Stepwise changes to a minibinder against an HTH merR-type domain-containing protein

The target was an HTH merR-type domain-containing protein from an Acidobacteriota bacterium.

Target sequence: MKKTYSTKRAAVKMGVSFRTLNRWLALGLIRPSMAIPIEGGRTLWRWTDADIAKGRKVKGAQKPGPKPRPKKYSKSS

Starting minibinder sequence: MKKLSKKQKKKLEKEFGKNPEEVSELIKENIEDGDLDFSKSELEKLGSDAKYNPLSYIIYKEYKKWLKKQ

Predicted complex (target, then binder):
């Protein structure tokens, strides 16, 4: 049985935010190995370790811009 | 209207590995982690489709359970 992860957990393992990984999915920059369409247009995604490795490559290929960094001393916005 | 065929349902079972219990656990994890966040109208459509579609039924049941715990 192959180990798979939710999108939330895959994002953590890639080192990106959940929002970022969902944006990559919507833009077609990455596609997990398991994609199950749900009535209403949603998709159930499961990610393998290989899919996570691909996500790390996508992250490394993105050029960092002048982005605000998360403040590590704040618990809330 | 979008409906899953019996062929699509069998294909989904093969992709998830053969055990409906395992499929339910994977779906539960996605729901608990927030991967699936249905609007009111999306949930109503899912509930209606659950009468004809075993995948929709599993997702609907697990999502409703999760909602009760919130």
């Amino acid at each position: 049985m192959k180990k798979t992860y939710s999108t939330k957990r895959a994002a953590v393992k890639m080192g990106v935010s959940f929002r970022t990984l969902n944006r990559w999915l919507a833009l077609g920059l990455i596609r997990p190995s398991m994609a199950i369409p749900i009535e209403g247009g949603r998709t159930l995604w499961r990610w393998t370790d290989a899919d996570i490795a691909k996500g790390r490559k996508v992250k490394g290929a993105q050029k960092p811009g002048p982005k605000p960094r998360p403040k590590k001393y704040s618990k809330s916005s | 209207m979008k409906k899953l065929s019996k062929k699509q349902k069998k294909k989904l079972e093969k992709e998830f590995g053969k055990n409906p219990e395992e499929v339910s656990e994977l779906i539960k994890e996605n729901i608990e982690d927030g991967d699936l966040d249905f609007s009111k109208s999306e949930l109503e459509k899912l509930g209606s489709d659950a009468k004809y579609n075993p995948l929709s039924y599993i997702i609907y049941k697990e999502y409703k359970k999760w909602l009760k715990k919130q």

All structures and effects on binding were computed with a model, and none was measured.

The first step was Asp35Gln, in the binder loop after helix 2. Asp35 had rested against target Ser6 and Thr7 and hydrogen-bonded to the backbone of Thr7 and Lys8. Versus the starting design, the variant was predicted to be the weaker binder, so the start remained the incumbent, the best design so far. Gln35 contacted only target Thr7. A short carboxylate probably suited the exposed backbone amides at the beginning of this target helix better than a longer, neutral side chain.

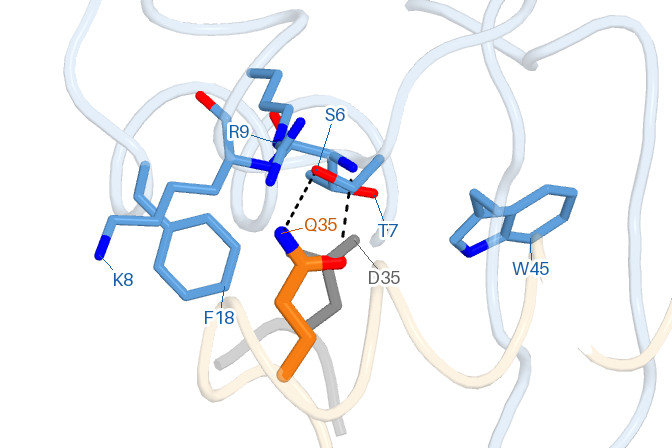
Asp35Gln near target Ser6, Thr7 and Lys8, with the old side chain in gray, the new one in orange and target residues in blue. Here and below, any dashes link polar atoms that lie close in one sampled model; the description keeps to bonds found in a majority of the models.

The second step, Glu29Ile in helix 2, replaced a residue that formed salt bridges with target Arg9 and Arg46 and hydrogen-bonded to the Ser6 backbone. With the incumbent as the baseline, the change lowered predicted affinity and was dropped. The variant could not be placed reliably on the target, leaving no contacts to explain the loss.

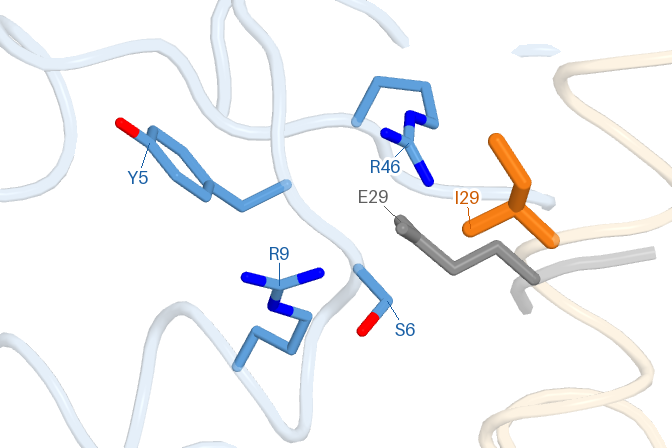
Glu29Ile with target Tyr5, Ser6, Arg9 and Arg46.

Next came Ile27Met, at a helix 2 position that lay against target Leu44. In the model, the variant looked like neither a better nor a worse binder than the incumbent, and Ile27 stayed. Methionine reached target Ile36 as well as Leu44, and either hydrophobic side chain apparently served this nonpolar patch.

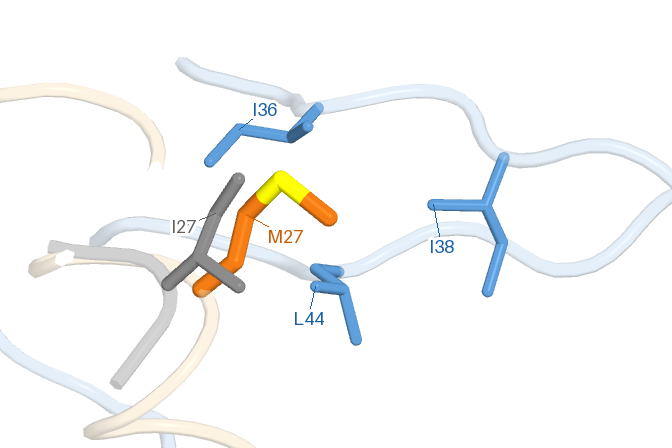
Ile27Met beside target Ile36, Ile38 and Leu44.

The fourth step, Glu29Trp, again replaced the glutamate paired with target Arg9 and Arg46. Versus the incumbent, the variant was predicted to bind about equally well, and it was not adopted. Trp29 only grazed target Arg46, while binder Leu26, Ile27 and Leu36 gained hydrophobic contacts that may have compensated. The salt bridges thus seemed dispensable, and the earlier isoleucine may have suffered from its β-branched shape at this helical site.

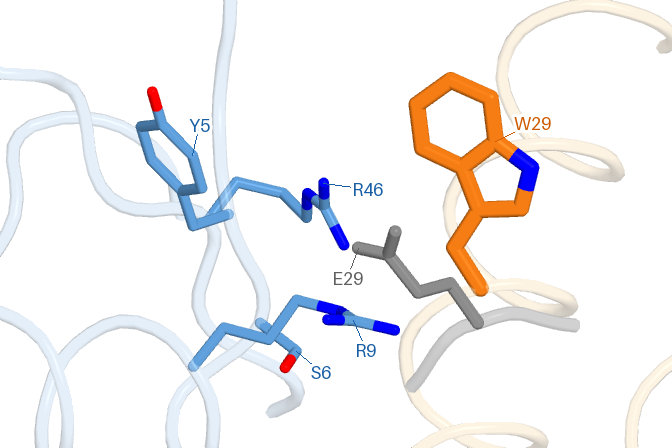
Glu29Trp with target Tyr5, Ser6, Arg9 and Arg46.

The fifth step combined Leu4Ala, Glu22Met and Asp35Asn. Leu4, in the N-terminal loop, had no persistent target contact, Glu22 in helix 2 brushed target Met1, and Asp35 held the backbone of target Thr7 and Lys8. Relative to the incumbent, the set greatly lowered predicted affinity and was discarded. No dependable binding geometry emerged. Losing the Asp35 charge was a plausible cause, although its effect was not isolated.

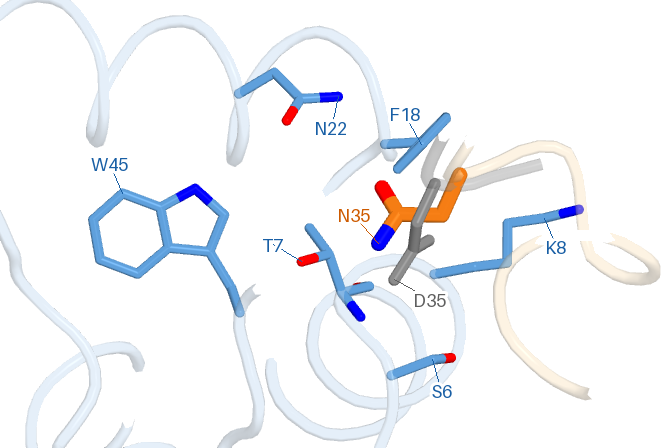
Asp35Asn near target Ser6, Thr7 and Lys8, with the variant superimposed on the earlier design's pose.

Asp33Thr, Leu36Arg and Phe38Tyr were then made together. Asp33 in helix 2 had hydrogen-bonded to target Ser6 and paired with Arg9, while the loop residues Leu36 and Phe38 lay against target Ile38 and Arg42, respectively. Computationally, this looked like a far worse binder than the incumbent, which was retained. Its placement was uncertain, but removing an acid and adding an arginine may have been unfavorable beside so basic a surface.

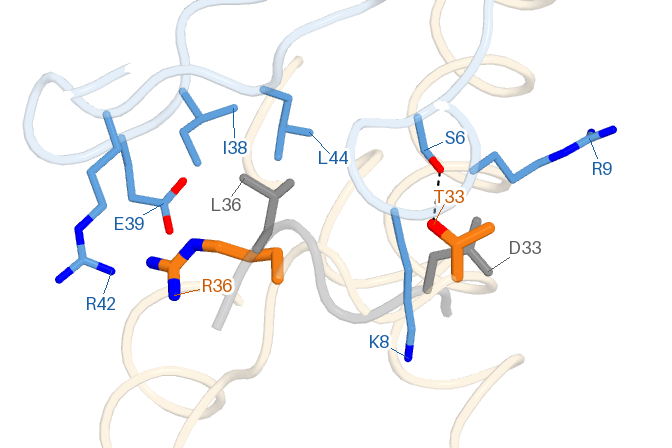
Asp33Thr and Leu36Arg with target Ser6, Arg9, Ile38 and Arg42.

The seventh step was Lys45His in helix 3, where the lysine had made no lasting contact with the target. Versus the incumbent, the variant was predicted to be the stronger binder, and it took over. His45 lay against target Glu39 and hydrogen-bonded to it, while binder Phe38 and Leu55 gained contacts with target Ile38 and Ile36, respectively. Engaging this acidic loop residue and the neighboring strand probably accounted for the gain.

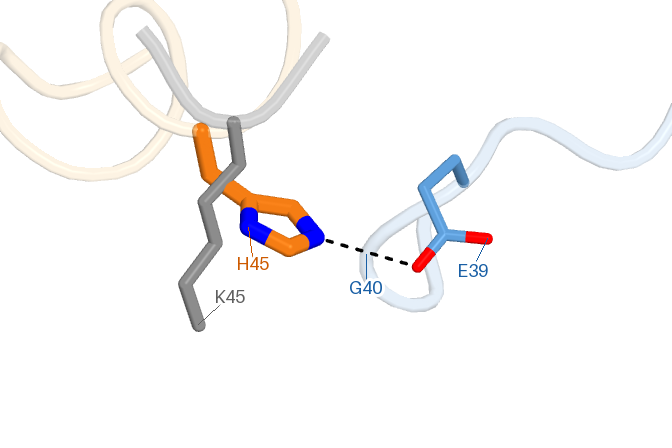
Lys45His beside target Glu39 and Gly40.

The eighth step, Asp35Lys, reversed the charge of the loop residue bonded to the backbone of target Thr7 and Lys8. Against the new incumbent, it sharply lowered computed affinity and was rejected. The model found no reliable bound arrangement. A long, positive side chain would be a poor partner for backbone amides, especially near target Lys8 and Arg9.

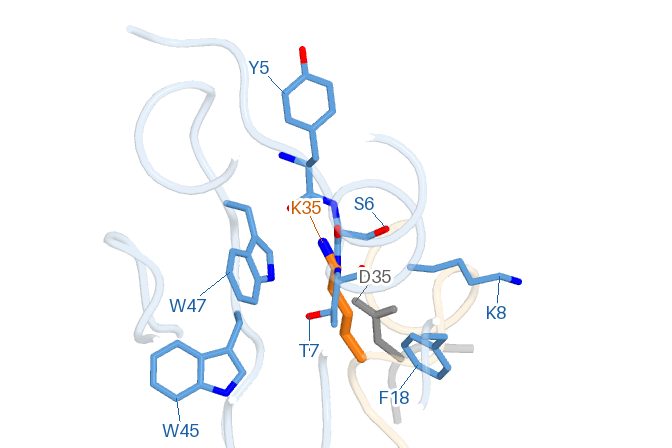
Asp35Lys near target Ser6, Thr7 and Lys8, with the variant overlaid on the earlier design's pose.

The ninth step joined Glu22Val and Glu29Pro in helix 2 with Leu36Lys in the following loop. Glu22 had no regular target partner, Glu29 bridged target Arg9 and Arg46, and Leu36 touched target Ile38. The modelled variant looked like a much worse binder than the incumbent and was set aside. Its position on the target was unresolved. Proline may have distorted the helix, and lysine may have spoiled a nonpolar contact, but the effects could not be separated.

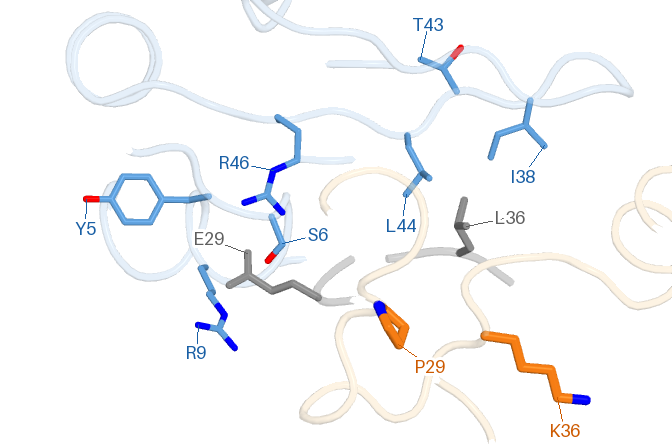
Glu29Pro and Leu36Lys near target Arg9, Ile38 and Arg46, with the variant placed on the earlier design's pose.

The tenth step comprised Lys2Pro, Lys18Leu and Leu26Met. Both lysines sat in loops without consistent target contacts, and Leu26 in helix 2 leaned on target Arg46. Versus the incumbent, the variant was expected to bind more strongly, and all three changes were carried forward with His45. Leu18 and Met26 both reached target Met1 and Met34, Met26 kept the Arg46 contact, and binder Asp35 now touched target Phe18. Pro2 did not engage the target. Broader hydrophobic contact was the likely benefit, though no single change could be credited.

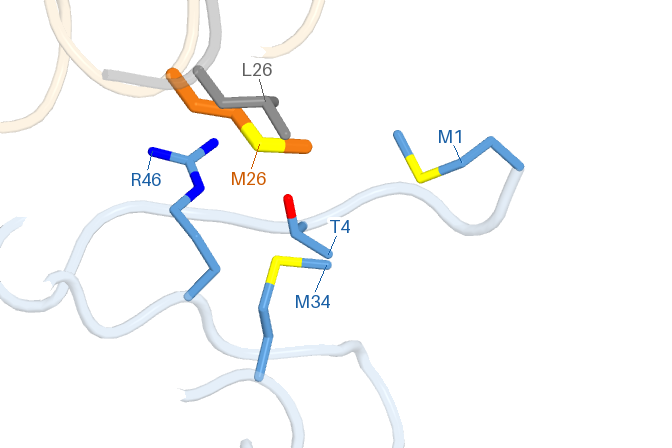
Leu26Met with target Met1, Thr4, Met34 and Arg46.

Asp49Arg followed, in helix 3, where the aspartate had sat against the likewise negative target Glu39. With the incumbent as the baseline, the change raised predicted affinity and was kept. Arg49 formed a salt bridge with Glu39, and binder Asn53 and Ser56 gained hydrogen bonds to the same glutamate as His45 lost contact with it. Turning a repulsion into an attraction probably explained the improvement.

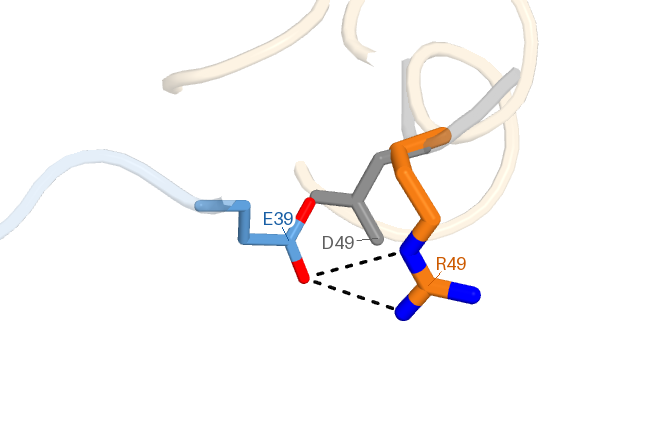
Asp49Arg beside target Glu39.

The twelfth step was Leu55Asp in helix 4, where the leucine had only skimmed target Ile36 and Pro37. In the prediction, the variant looked like a far worse binder than the incumbent, and Leu55 stayed. Asp55 made similarly faint contacts, with target Pro37 and Ile38, so direct contacts hardly explained so large a loss. The leucine may have supported the binder's fold or sheltered the nonpolar edge of the interface.

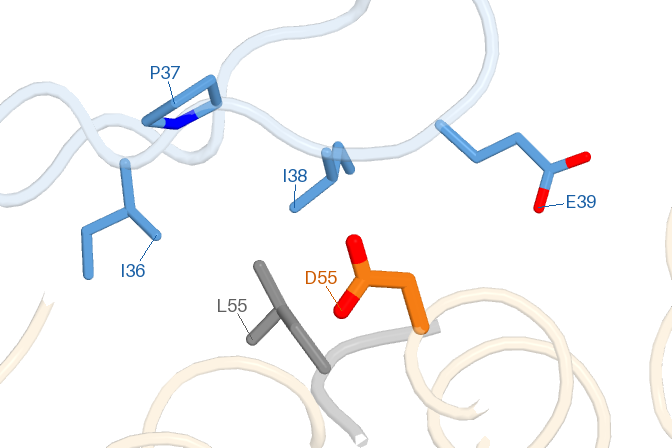
Leu55Asp with target Ile36, Pro37, Ile38 and Glu39.

The thirteenth step combined Phe16Ile, Ile27Ala and Asp35Leu. Phe16 in helix 1 had grazed target Ile36, Ile27 had met target Leu44, and Asp35 had bonded to target Thr7 and Lys8. Versus the incumbent, the variant was predicted to be much the weaker binder and was dropped. Ile16 settled against target Ile36, but Ala27 scarcely reached Leu44, and Leu35 touched Thr7 without any hydrogen bond. Lost polar anchoring and thinner packing may both have contributed.

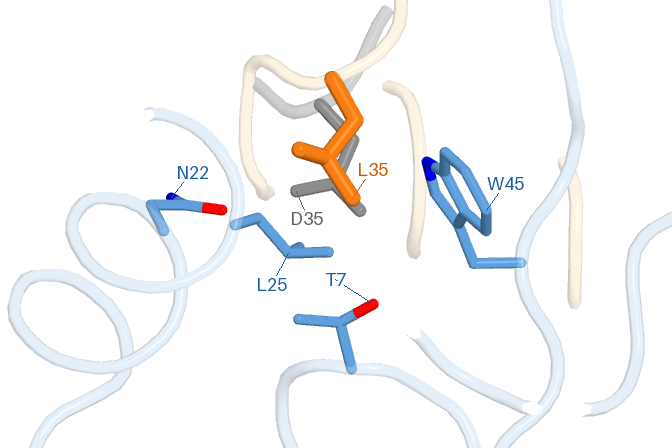
Asp35Leu near target Thr7, Asn22, Leu25 and Trp45, with the old binder superimposed on the new pose.

Next was Asn53Phe, in the loop before helix 4, where the asparagine had touched and hydrogen-bonded to target Glu39. From the incumbent's baseline, the change lowered modelled affinity and was not retained. Phe53 still lay against Glu39 but could not supply the hydrogen bond, and the bond from binder Ser56 also disappeared. The target carboxylate apparently preferred polar donors to an aromatic ring.

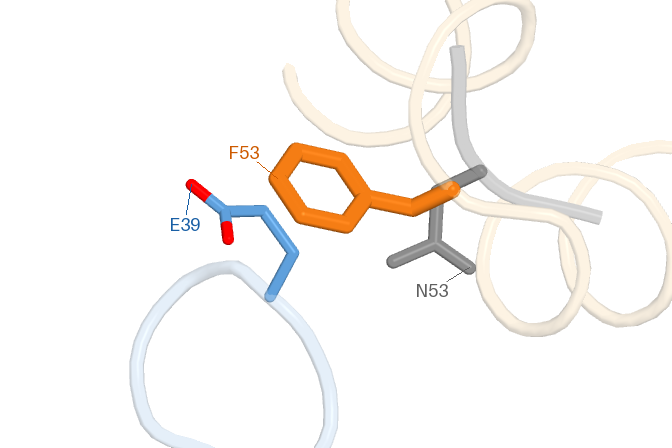
Asn53Phe beside target Glu39.

The fifteenth step made Asn30Gln, Asp35Ser and Phe38Tyr. Asn30 in helix 2 had hydrogen-bonded to target Arg46 and the Trp45 backbone, Asp35 had held target Thr7 and Lys8, and Phe38 had rested on target Arg42. As modelled, the variant looked like a far worse binder than the incumbent and was discarded. Gln30 kept the Arg46 bond but lost that to Trp45, Ser35 bonded to target Ser6 and the Lys8 backbone but not Thr7, and Tyr38 remained on Arg42. The missing backbone bonds suggested that side-chain length mattered, without showing which change cost most.

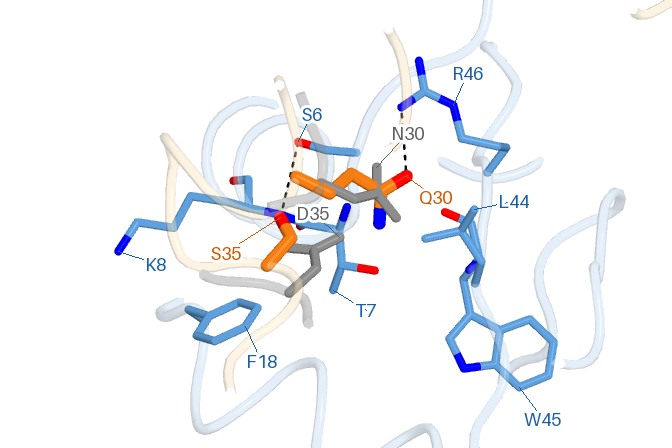
Asp35Ser and Asn30Gln with target Ser6, Thr7, Lys8, Trp45 and Arg46.

Gly34Arg and Phe38Val in the central loop were then combined with Glu42Lys in helix 3. Gly34 had lightly touched target Phe18, Phe38 had lain against target Arg42, and Glu42 had formed a salt bridge with that arginine. Versus the incumbent, the variant was computed to be a far weaker binder and was rejected. Neither Arg34 nor Val38 held a stable target contact, and Lys42 put a positive charge near target Arg42. The combined loss of packing and charge pairing around that arginine was a likely cause.

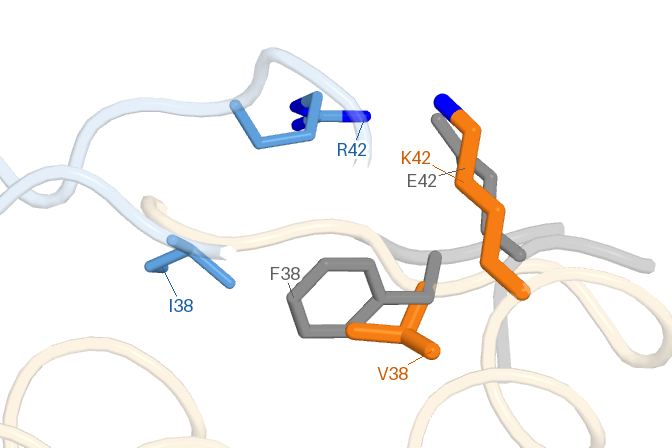
Glu42Lys and Phe38Val with target Ile38 and Arg42.

The seventeenth step, Leu55Asn, returned to the helix 4 leucine at the margin of target Ile36 and Pro37. With the incumbent as the baseline, it greatly lowered predicted affinity and was not adopted. Asn55 brushed the same residues, while binder Asp35 lost its contact with target Ser6 and its bond to the Thr7 side chain. Local contacts again explained little. Because neutral asparagine and charged aspartate both fared badly, losing the hydrophobic leucine probably mattered more than charge.

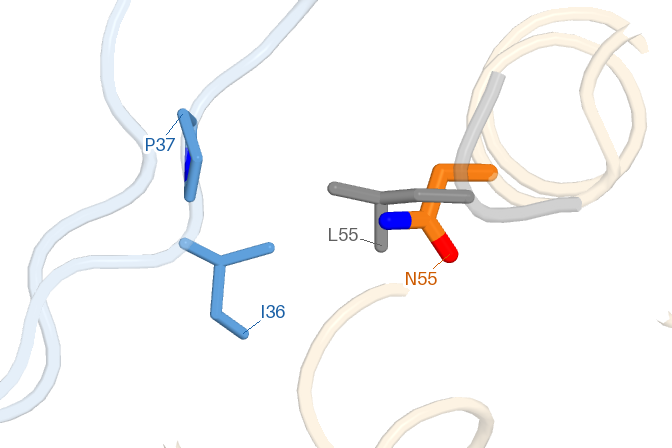
Leu55Asn beside target Ile36 and Pro37.

The best design overall was the incumbent from the eleventh step, carrying Lys2Pro, Lys18Leu, Leu26Met, Lys45His and Asp49Arg. It was predicted to bind far better than the start. In its confidently modelled interface, Leu18 lay against target Ile36, and neither Pro2 nor His45 made a steady contact.

Final minibinder sequence: MPKLSKKQKKKLEKEFGLNPEEVSEMIKENIEDGDLDFSKSELEHLGSRAKYNPLSYIIYKEYKKWLKKQ

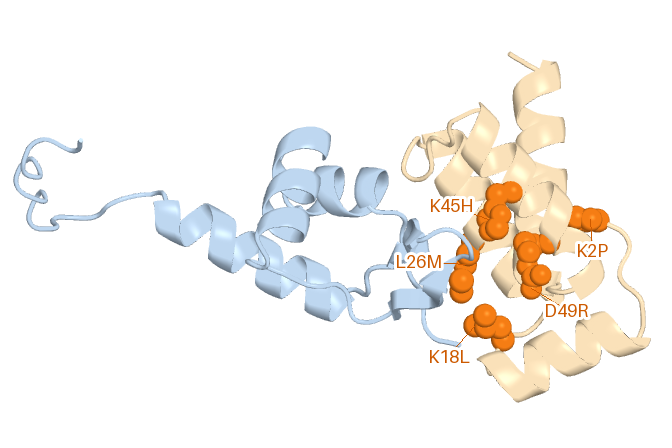
The final complex, with the target in pale blue, the binder in pale orange and side chains that differ from the start as orange spheres.

Overall, the predictions favored a binder whose helix 2 and following loop offered short polar side chains to the target's backbone and acids to its arginines. Asp35 held the backbone of target Thr7 and Lys8, and every variant replacing it fared worse. Asn30 bonded to target Trp45 and Arg46, Asp33 paired with target Arg9, and Phe38 and Glu42 flanked target Arg42, although these binder positions were changed only in combinations. Position 29 accepted tryptophan in place of glutamate, but not isoleucine.

Along the target's Met34, Ile36, Ile38 and Leu44, the favored design placed hydrophobic side chains at binder positions 18, 26, 27, 36 and 59, with isoleucine and methionine about equivalent at 27. At target Glu39, the predictions favored a positive residue at binder position 49, supported by hydrogen-bond donors at 53 and 56. They argued against like charges facing target Glu39 or, less directly, Arg42, against phenylalanine at binder position 53, and against small polar replacements for binder Leu55, despite its slight contact with the target.